# Editing a helical minibinder against the UPF0102 protein EDM56_03900

The site on the bacterial UPF0102 protein EDM56_03900 posed a problem of mixed chemistry. Nonpolar side chains from a helix, a neighbouring strand and a proline-containing loop lay beside acidic and amide groups. A binder had to cover the greasy surface while leaving those polar groups with water or suitable partners.

Target sequence: MKGYSRSQLGQAGEDMAEAYLQEQGYEILARNFRTRHGEIDRIVRQGSTLVFVEVKTRRSLTHGTPTEAITVQKRQKLRQTALAYLQEHGGNGEILRFDVISILLQNAEPPKIEHLQNAF

Starting minibinder, 66 residues: MSEERLIAMGFYDIVKKAPEGNSERWEKAFKAFLKFVRAMNGDPDISEEEARKIFKKIIKEMKEEQ

A model of the two together, with the target as the first chain:
């Protein structure tokens, strides 16, 4: 099952989320940053805020499907991976934020982006 | 409405102020569009060149409708 996070739809969703973040004024610092603890899909910055982003791409046959919450275990791994990033690249007084971007694909509707700031 | 058009419409707000040729954002959005079209029961064999023509046309049409 380890290949599913890098599926073709997942990669498309990550690219869409990145373009969205750029449109919102974020600078892309890293893509798919990995350690033995986990992976962060995007690491971005806006001003003095450093943001660790998880991208979720999901397909729904109906409207209104809720954004799936990040498990406690996944959250812990994401935070450990973020600390490793800071140790490697320096973090001096930056405001840290952990976001989710959800890409929802519905039949007969355009893809929809939901950006949940401070989501974990 | 074609699947390609629906997919492209999701990118309008991302690219409406980002002209082609001068925007890394436009190119990233286009690459996402292409991947979605190929993956989502669209046209898995569509060329990058043809997809680019479609994406540009649809974004232009939406700008004119807005």
């Amino acid at each position: 099952m380890k290949g599913y996070s890098r599926s073709q739809l997942g990669q498309a969703g990550e690219d869409m989320a990145e373009a969205y973040l750029q449109e919102q004024g974020y600078e892309i610092l890293a893509r798919n940053f990995r350690t033995r603890h986990g992976e962060i899909d995007r690491i971005v910055r806006q001003g003095s805020t450093l943001v660790f982003v998880e991208v979720k791409t999901r397909r729904s046959l109906t409207h209104g499907t809720p954004t799936e919450a990040i498990t406690v275990q996944k959250r812990q791994k994401l935070r450990q991976t973020a600390l490793a990033y800071l140790q490697e690249h320096g973090g001096n007084g930056e405001i840290l934020r952990f976001d989710v971007i959800s890409i929802l694909l519905q039949n007969a509707e355009p893809p929809k982006i939901e950006h949940l700031q401070n989501a974990f | 409405m074609s699947e390609e058009r629906l997919i492209a419409m999701g990118f309008y707000d991302i690219v409406k102020k980002a002209p082609e040729g001068n925007s890394e954002r436009w190119e990233k959005a286009f690459k996402a569009f292409l991947k979605f079209v190929r993956a989502m029961n669209g046209d898995p064999d569509i060329s990058e060149e043809e997809a680019r023509k479609i994406f540009k046309k649809i974004i232009k049409e939406m700008k004119e409708e807005q």

The binder's first helix placed Leu6 and Met9 against the target loop around Pro110, and Phe11 and Ile14 against target Met16. Its second helix ran along the target helix from Leu9 to Glu23 and also reached target Leu105 on the strand.

All structures and binding effects described here, however plausible, were computed and not measured. Each design was made by editing the best binder so far, called the template, and was compared with it.

## Glu24Phe, Arg25Ala and Arg38Lys

In the binder's second helix, Glu24 formed a salt bridge with target Arg31 near target Glu18, Arg25 lay against target Ala19, Gln22 and Glu23, and Arg38 had no steady partner. With these edits, predicted affinity fell sharply.

Neither Phe24 nor Ala25 held a contact, Lys38 only grazed target Tyr4, and binder Lys28 lost its salt bridge to target Asp15. Loosening of this end of the helix probably contributed.

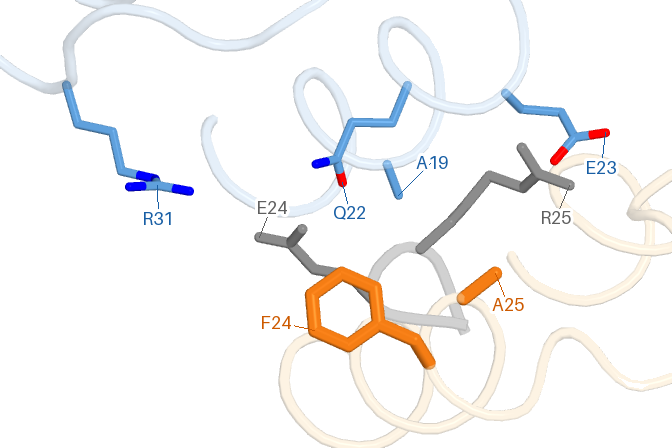
Arg25Ala and Glu24Phe, with old side chains in gray, new ones in orange, and target Ala19, Gln22, Glu23 and Arg31 in blue. Only one of the repeated predictions is pictured each time, with dashes for its possible hydrogen bonds; the description keeps to bonds found in a majority of the models.

## Phe11Tyr, Ile14Val and Lys28Ala

Phe11 touched target Met16, Ile14 covered target Met16, Ala19 and Tyr20, and Lys28 formed salt bridges with target Asp15 and Glu18. When the edits were introduced, the computed verdict was severe impairment.

The binder could not be placed reliably, so its new contacts were unknown. Trimming two interface side chains while adding a hydroxyl beside a methionine may have weakened the packing.

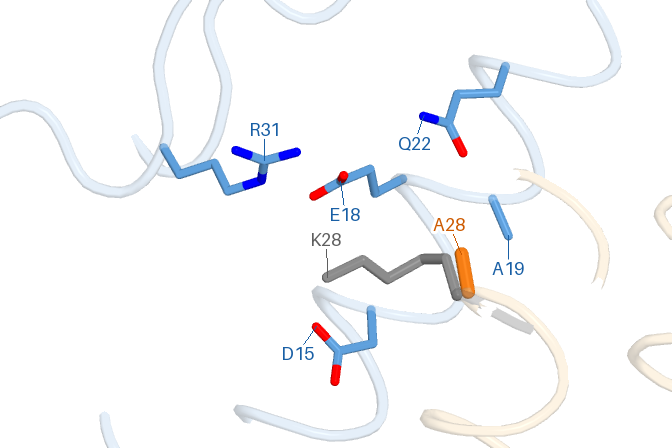
Lys28Ala, overlaid on the template's pose, with target Asp15, Glu18, Ala19, Gln22 and Arg31.

## Lys28Val, Ala32Gly and Met40Leu

Along the second helix, Lys28 paired with the two target acids, Ala32 sat against target Asp15 and Met16, and Met40 touched target Leu105. This variant was predicted to bind far less tightly than the template.

Val28 and Gly32 made only glancing contacts, Leu40 lay on target Leu9 instead, and binder Ile14 lost target Met16. Poorer packing was a likely cause, and glycine may also have destabilized the helix.

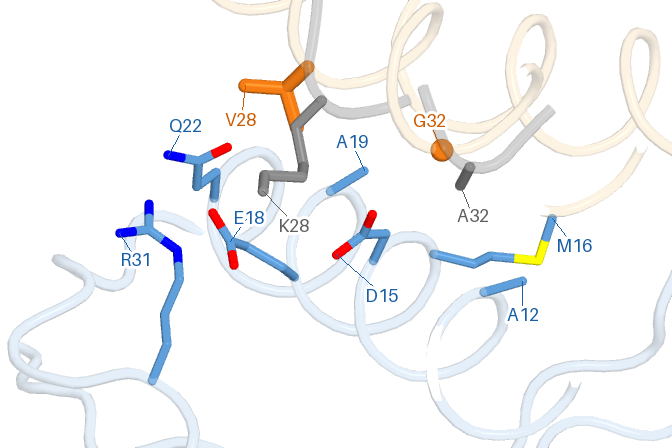
Lys28Val and Ala32Gly with target Ala12, Asp15, Met16, Glu18, Ala19 and Gln22.

## Ile14Lys and Lys28Asn

Ile14 and Lys28 met target Ala19 from different helices, the former amid nonpolar groups and the latter amid acids. The pair of edits was flagged for a large drop in predicted affinity.

No dependable binding geometry emerged. A charge at position 14 plausibly suited target Met16 and Tyr20 poorly, although its effect could not be separated from that of Asn28.

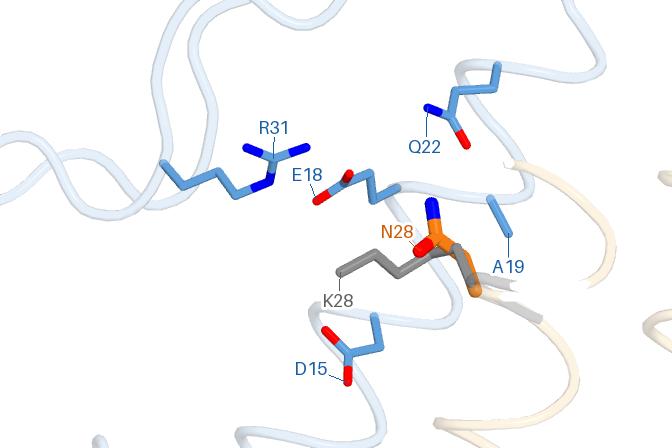
Lys28Asn, overlaid on the template's pose, with target Asp15, Glu18, Ala19, Gln22 and Arg31.

## Asp13Leu and Ile14Val

In the first helix, Asp13 only brushed target Glu23, whereas Ile14 rested on target Met16, Ala19 and Tyr20. On computed binding, the edited design greatly underperformed the template.

Its position on the target was uncertain. Valine may have been too short to fill the space, or exchanging a peripheral charge for leucine may have been costly.

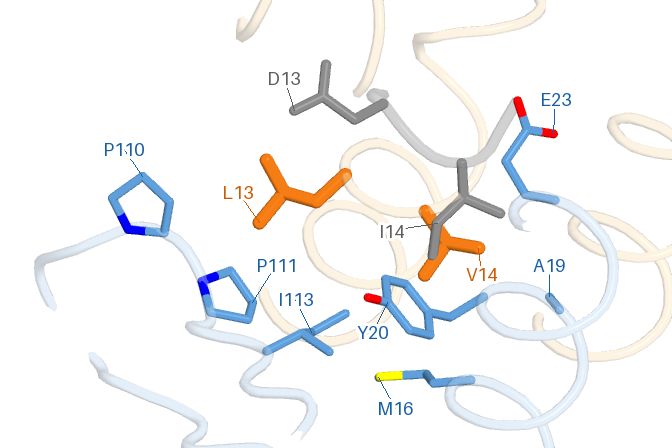
Ile14Val and Asp13Leu with target Met16, Ala19, Tyr20 and Glu23.

## Asp13Val and Arg25Leu

Asp13 lay just within reach of target Glu23, and Arg25 stretched across target Ala19, Gln22 and Glu23. With both made nonpolar, predicted affinity dropped steeply.

The complex had no well-defined arrangement, leaving no contacts to explain the loss.

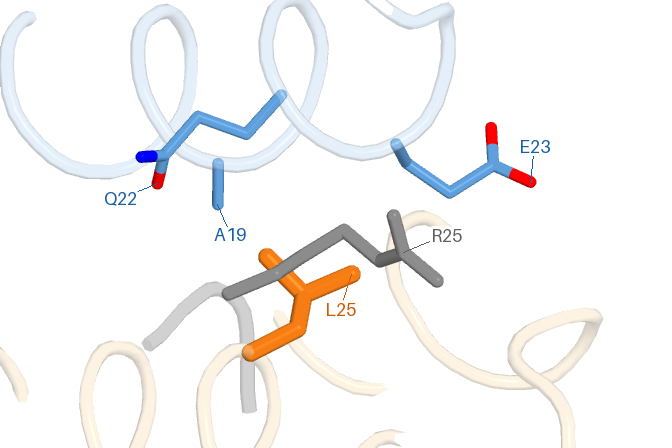
Arg25Leu with target Ala19, Gln22 and Glu23.

## Leu6Lys, Lys28Thr and Ala39Val

Leu6 lay on target loop residues Ala108, Glu109 and Pro110, and Ala39 touched target Leu9. Lys28 bridged target Asp15 and Glu18 but also approached the positive target Arg31. Once these edits were introduced, the predicted verdict was improvement, and this design became the template.

Thr28 still rested against target Asp15, Glu18 and Ala19, without the salt bridges. Lys6 kept only target Ala108, Val39 met target Gln8, and binder Glu24 gained packing against target Gln22. Relief of repulsion near target Arg31 or the added bulk at position 39 may have helped, but no edit was tested alone.

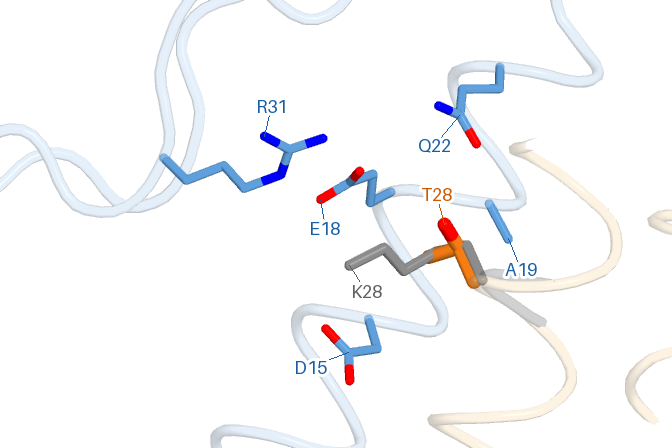
Lys28Thr with target Asp15, Glu18, Ala19, Gln22 and Arg31.

## Phe36Asn and Pro44Val

Phe36, in the second helix, sat among target Leu9, Ala12, Met16 and Leu105, while Pro44 occupied a loop with no steady target contact. The variant was expected to bind much more weakly than the template.

It could not be positioned with confidence. A small amide was probably a poor substitute for an aromatic ring in such nonpolar surroundings.

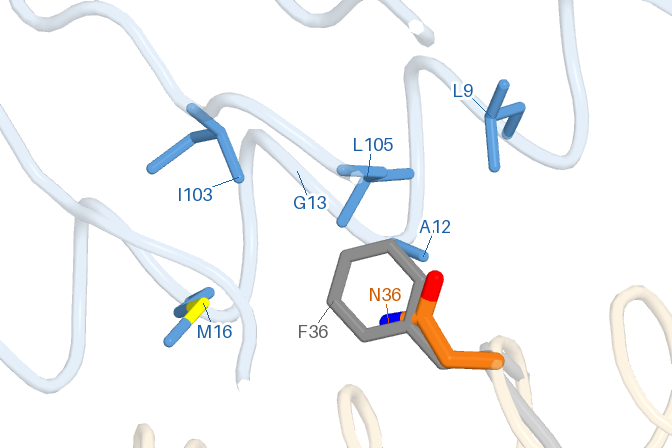
Phe36Asn, overlaid on the template's pose, with target Leu9, Ala12, Gly13, Met16, Ile103 and Leu105.

## Asp13Gly, Lys35Leu and Asp45Asn

Lys35, in the second helix, touched target Ala12 and formed a salt bridge with target Asp15. Asp13 skimmed target Glu23, and loop residue Asp45 had no lasting partner. Predicted affinity for this combination was flagged as sharply down.

No reliable complex was obtained. Leucine could not supply the salt bridge, and glycine may have loosened the first helix; either could have accounted for the result.

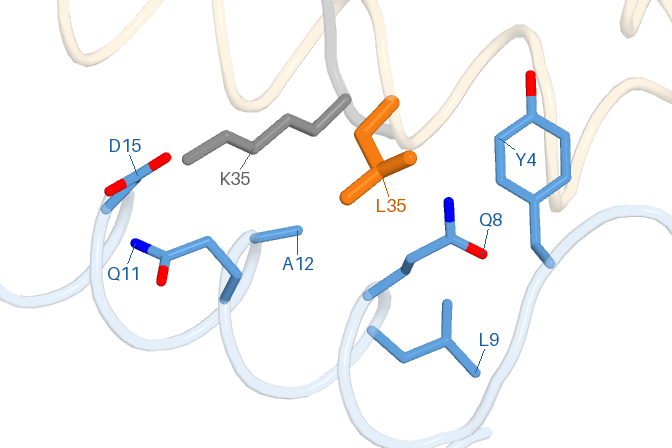
Lys35Leu with target Tyr4, Gln8, Leu9, Gln11, Ala12 and Asp15.

## Ala32Val and Phe36Ala

Ala32 and Phe36, a helical turn apart, both touched target Met16, with Phe36 also reaching target Leu105. When assessed, the edited binder fell far short of the template in modelled binding.

Its placement was unresolved. Valine may have crowded the closely apposed helices, while alanine probably left the ring's space unfilled.

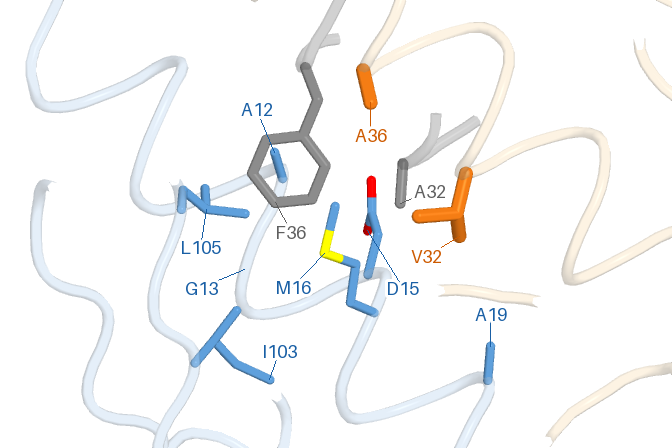
Phe36Ala and Ala32Val with target Ala12, Asp15, Met16, Ile103 and Leu105.

## Ala29Lys and Ala32Gln

Both alanines faced the target helix, Ala29 lightly touching target Ala19 and Ala32 resting on target Asp15 and Met16. With the longer side chains, predicted affinity fell a long way.

No trustworthy pose was found. There was probably too little room between the helices to house and solvate long polar groups.

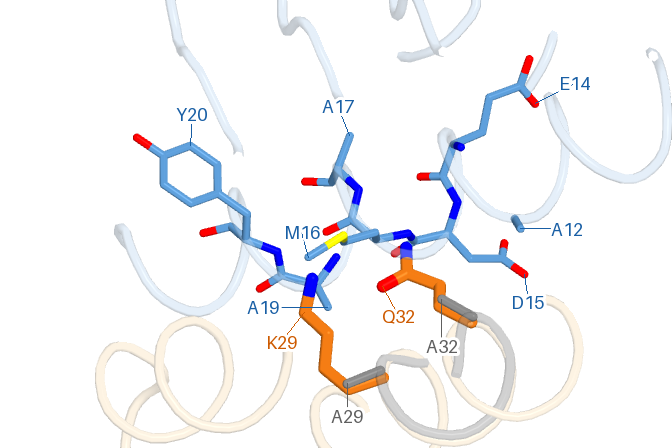
Ala32Gln and Ala29Lys, overlaid on the template's pose, with target Ala12, Asp15, Met16, Ala19 and Tyr20.

## Glu24Arg and Arg38His

Glu24 hydrogen-bonded to target Gln22 and paired with target Arg31, despite the nearby target Glu18. Arg38 had no steady contact. With these edits in place, the computed verdict was impairment.

Arg24 only grazed target Gln22 and His38 found no partner, although binder Met40 gained contact with target Arg59. The charge reversal may have been unfavorable beside target Arg31.

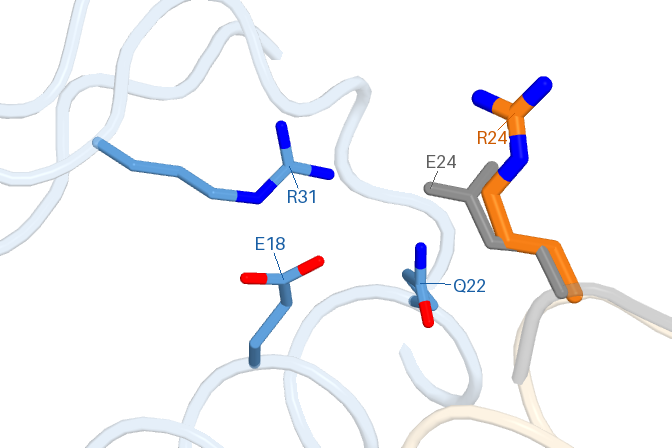
Glu24Arg with target Glu18, Gln22 and Arg31.

## Asp13Met and Glu24Gln

These edits removed two binder acids: Asp13, marginally in contact with target Glu23, and Glu24, the partner of target Gln22 and Arg31. The variant was predicted to hold the target far less tightly than the template did.

Its binding geometry remained uncertain, as in the earlier designs that replaced Asp13. That pattern suggested a role for the aspartate that its slight contact did not explain.

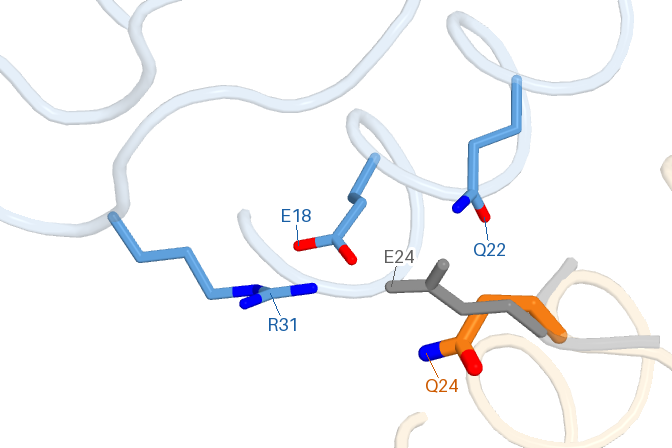
Glu24Gln with target Glu18, Gln22 and Arg31.

## Ile14Leu and Phe36Val

Ile14 and Phe36 shared target Met16, with Phe36 also covering target Leu9, Ala12 and Leu105. These nonpolar exchanges were flagged for a large decline in computed affinity.

Leu14 kept the isoleucine's partners and added target Ile113, but Val36 retained only target Leu105. Binder Met9 lost target Pro110, while binder Lys17 and Arg25 gained polar contacts with target Glu23. The missing ring seemed the likeliest cause, suggesting that position 36 needed size as well as hydrophobicity.

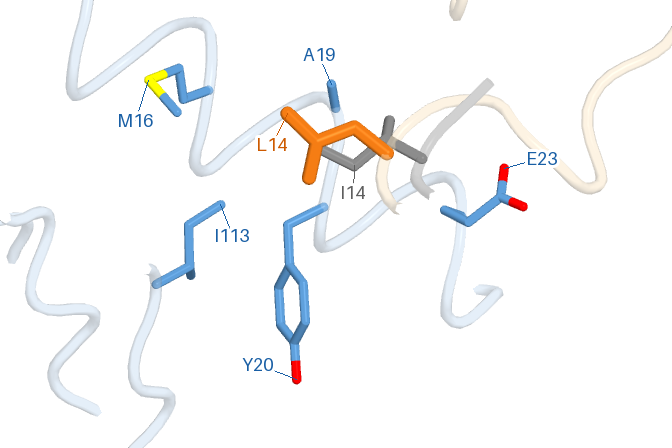
Ile14Leu with target Met16, Ala19, Tyr20, Glu23 and Ile113.

## Arg25Val and Lys31Arg

Arg25 lay across target Ala19, Gln22 and Glu23, and the binder's Lys31 just reached target Asp15. On assessment, this design outperformed the template in predicted binding and replaced it.

Val25 sat against target Gln22 and Glu23, while the binder's new Arg31 stayed marginal. Binder Thr28 gained a hydrogen bond to target Gln22 and left target Asp15, and binder Lys6 gained target Glu109 and Pro110. Binder Glu24 lost both its salt bridge to target Arg31 and its proximity to target Glu18. A small resettling of the interface may have produced the gain. Alanine and leucine at position 25 had appeared in much poorer designs, so removing the charge was not a sufficient explanation.

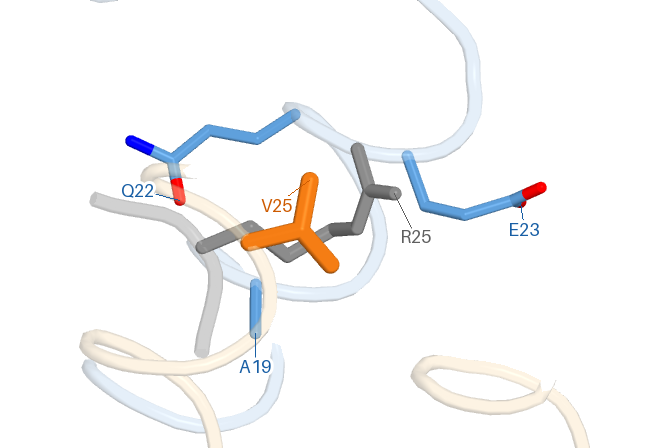
Arg25Val with target Ala19, Gln22 and Glu23.

## Ile14Val, Ala32Asp and Phe36Gly

All three original residues touched target Met16, and Ala32 also lay against target Asp15. With these edits, modelled affinity fell steeply.

The binder had no reliable placement. It had probably lost much of its nonpolar packing while bringing a carboxylate up against target Asp15.

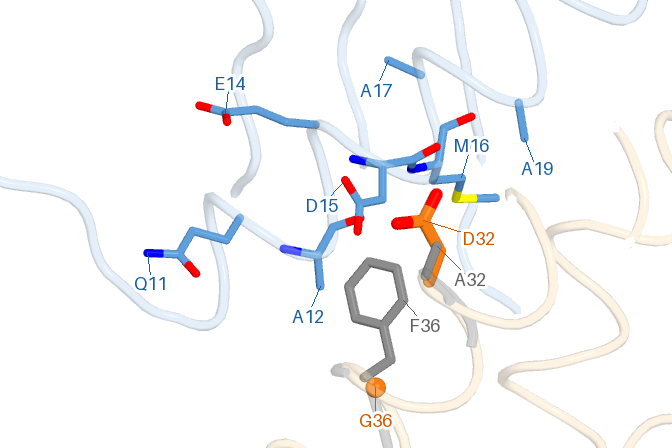
Phe36Gly and Ala32Asp, overlaid on the template's pose, with target Gln11, Ala12, Asp15, Met16 and Ala19.

## Gly10Ala and Lys35Arg

Gly10, in the first helix, lightly touched target Met16, Pro110 and Pro111. Lys35 lay along target Ala12 and paired with target Asp15. When both edits were introduced, the predicted verdict was strong impairment.

Arg35 kept the salt bridge and added a hydrogen bond to target Gln11. Ala10 pressed on target Pro111, while binder Lys6 lost target Pro110 and binder Ile14 lost target Met16. The added methyl group may have wedged the first helix away, though a cost from arginine could not be excluded.

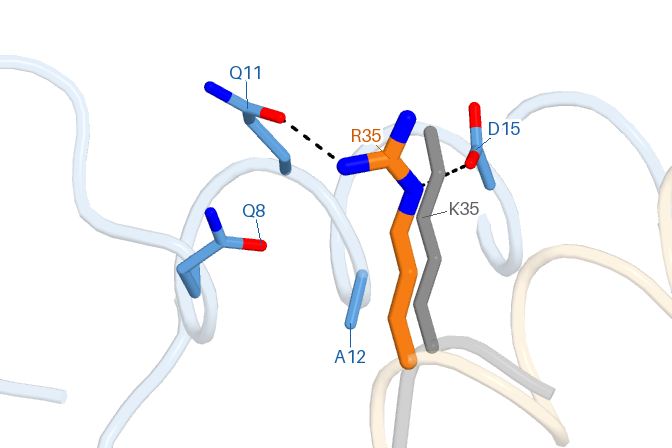
Lys35Arg with target Gln8, Gln11, Ala12 and Asp15.

## Glu24Pro and Met40Tyr

At opposite ends of the second helix, Glu24 hydrogen-bonded to target Gln22 and Met40 covered target Leu9 and Leu105. This variant was expected to bind about as tightly as the template, which was retained.

Pro24 only brushed target Gln22. Tyr40 kept the methionine's partners and added target Arg59, and binder Phe36 gained target Gly13. Both edits may have been neutral, or a loss at one end may have offset a gain at the other.

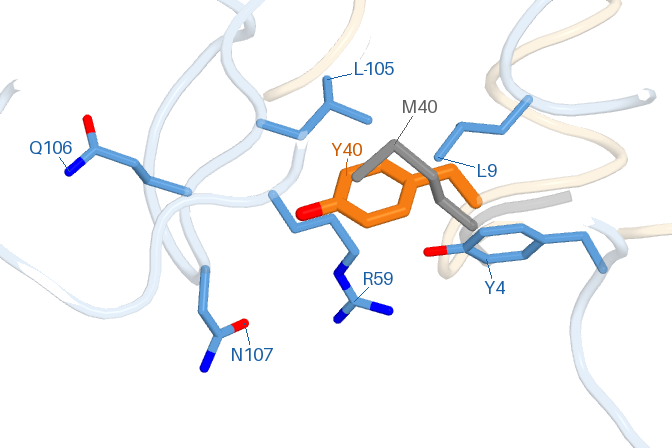
Met40Tyr with target Tyr4, Leu9, Arg59, Leu105, Gln106 and Asn107.

## Leu6Lys, Arg25Val, Lys28Thr, Lys31Arg and Ala39Val together

The best design carried these five edits. Its interface was modelled with confidence, and it was predicted to bind far better than the starting binder.

Final sequence: MSEERKIAMGFYDIVKKAPEGNSEVWETAFRAFLKFVRVMNGDPDISEEEARKIFKKIIKEMKEEQ

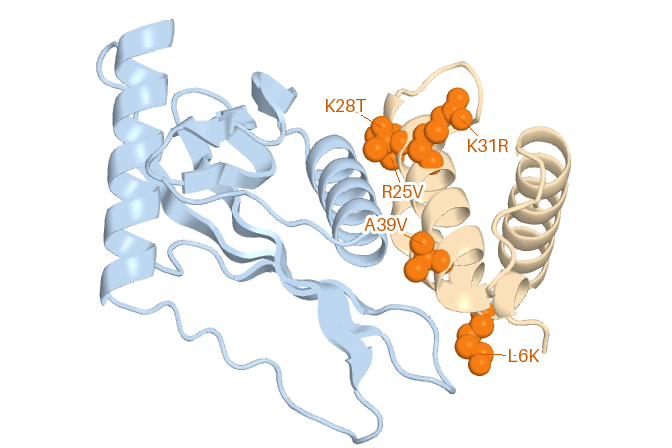
The final complex, with the target in pale blue, the binder in pale orange and side chains that differ from the start as orange spheres.

The predictions favored a nonpolar core around target Met16, made of binder Phe11, Ile14, a small Ala32 and a large aromatic Phe36 that also reached target Leu9 and Leu105. Binder Val39 and Met40 extended this surface, Lys6 and Met9 covered the target loop, and Gly10 and Ala29 stayed small where space appeared limited. At the polar edge, they favored binder Lys35 paired with target Asp15, and Glu24, a compact Val25 and a neutral, hydrogen-bonding Thr28 gathered around target Gln22.

They disfavored shrinking binder Phe36, enlarging Gly10 or Ala29, and replacing Ile14, Ala32 or the inconspicuous Asp13. Because edits always came in groups, these preferences remained inferences. Overall, close fit appeared to matter more than the number of salt bridges, several of which disappeared as predicted binding improved.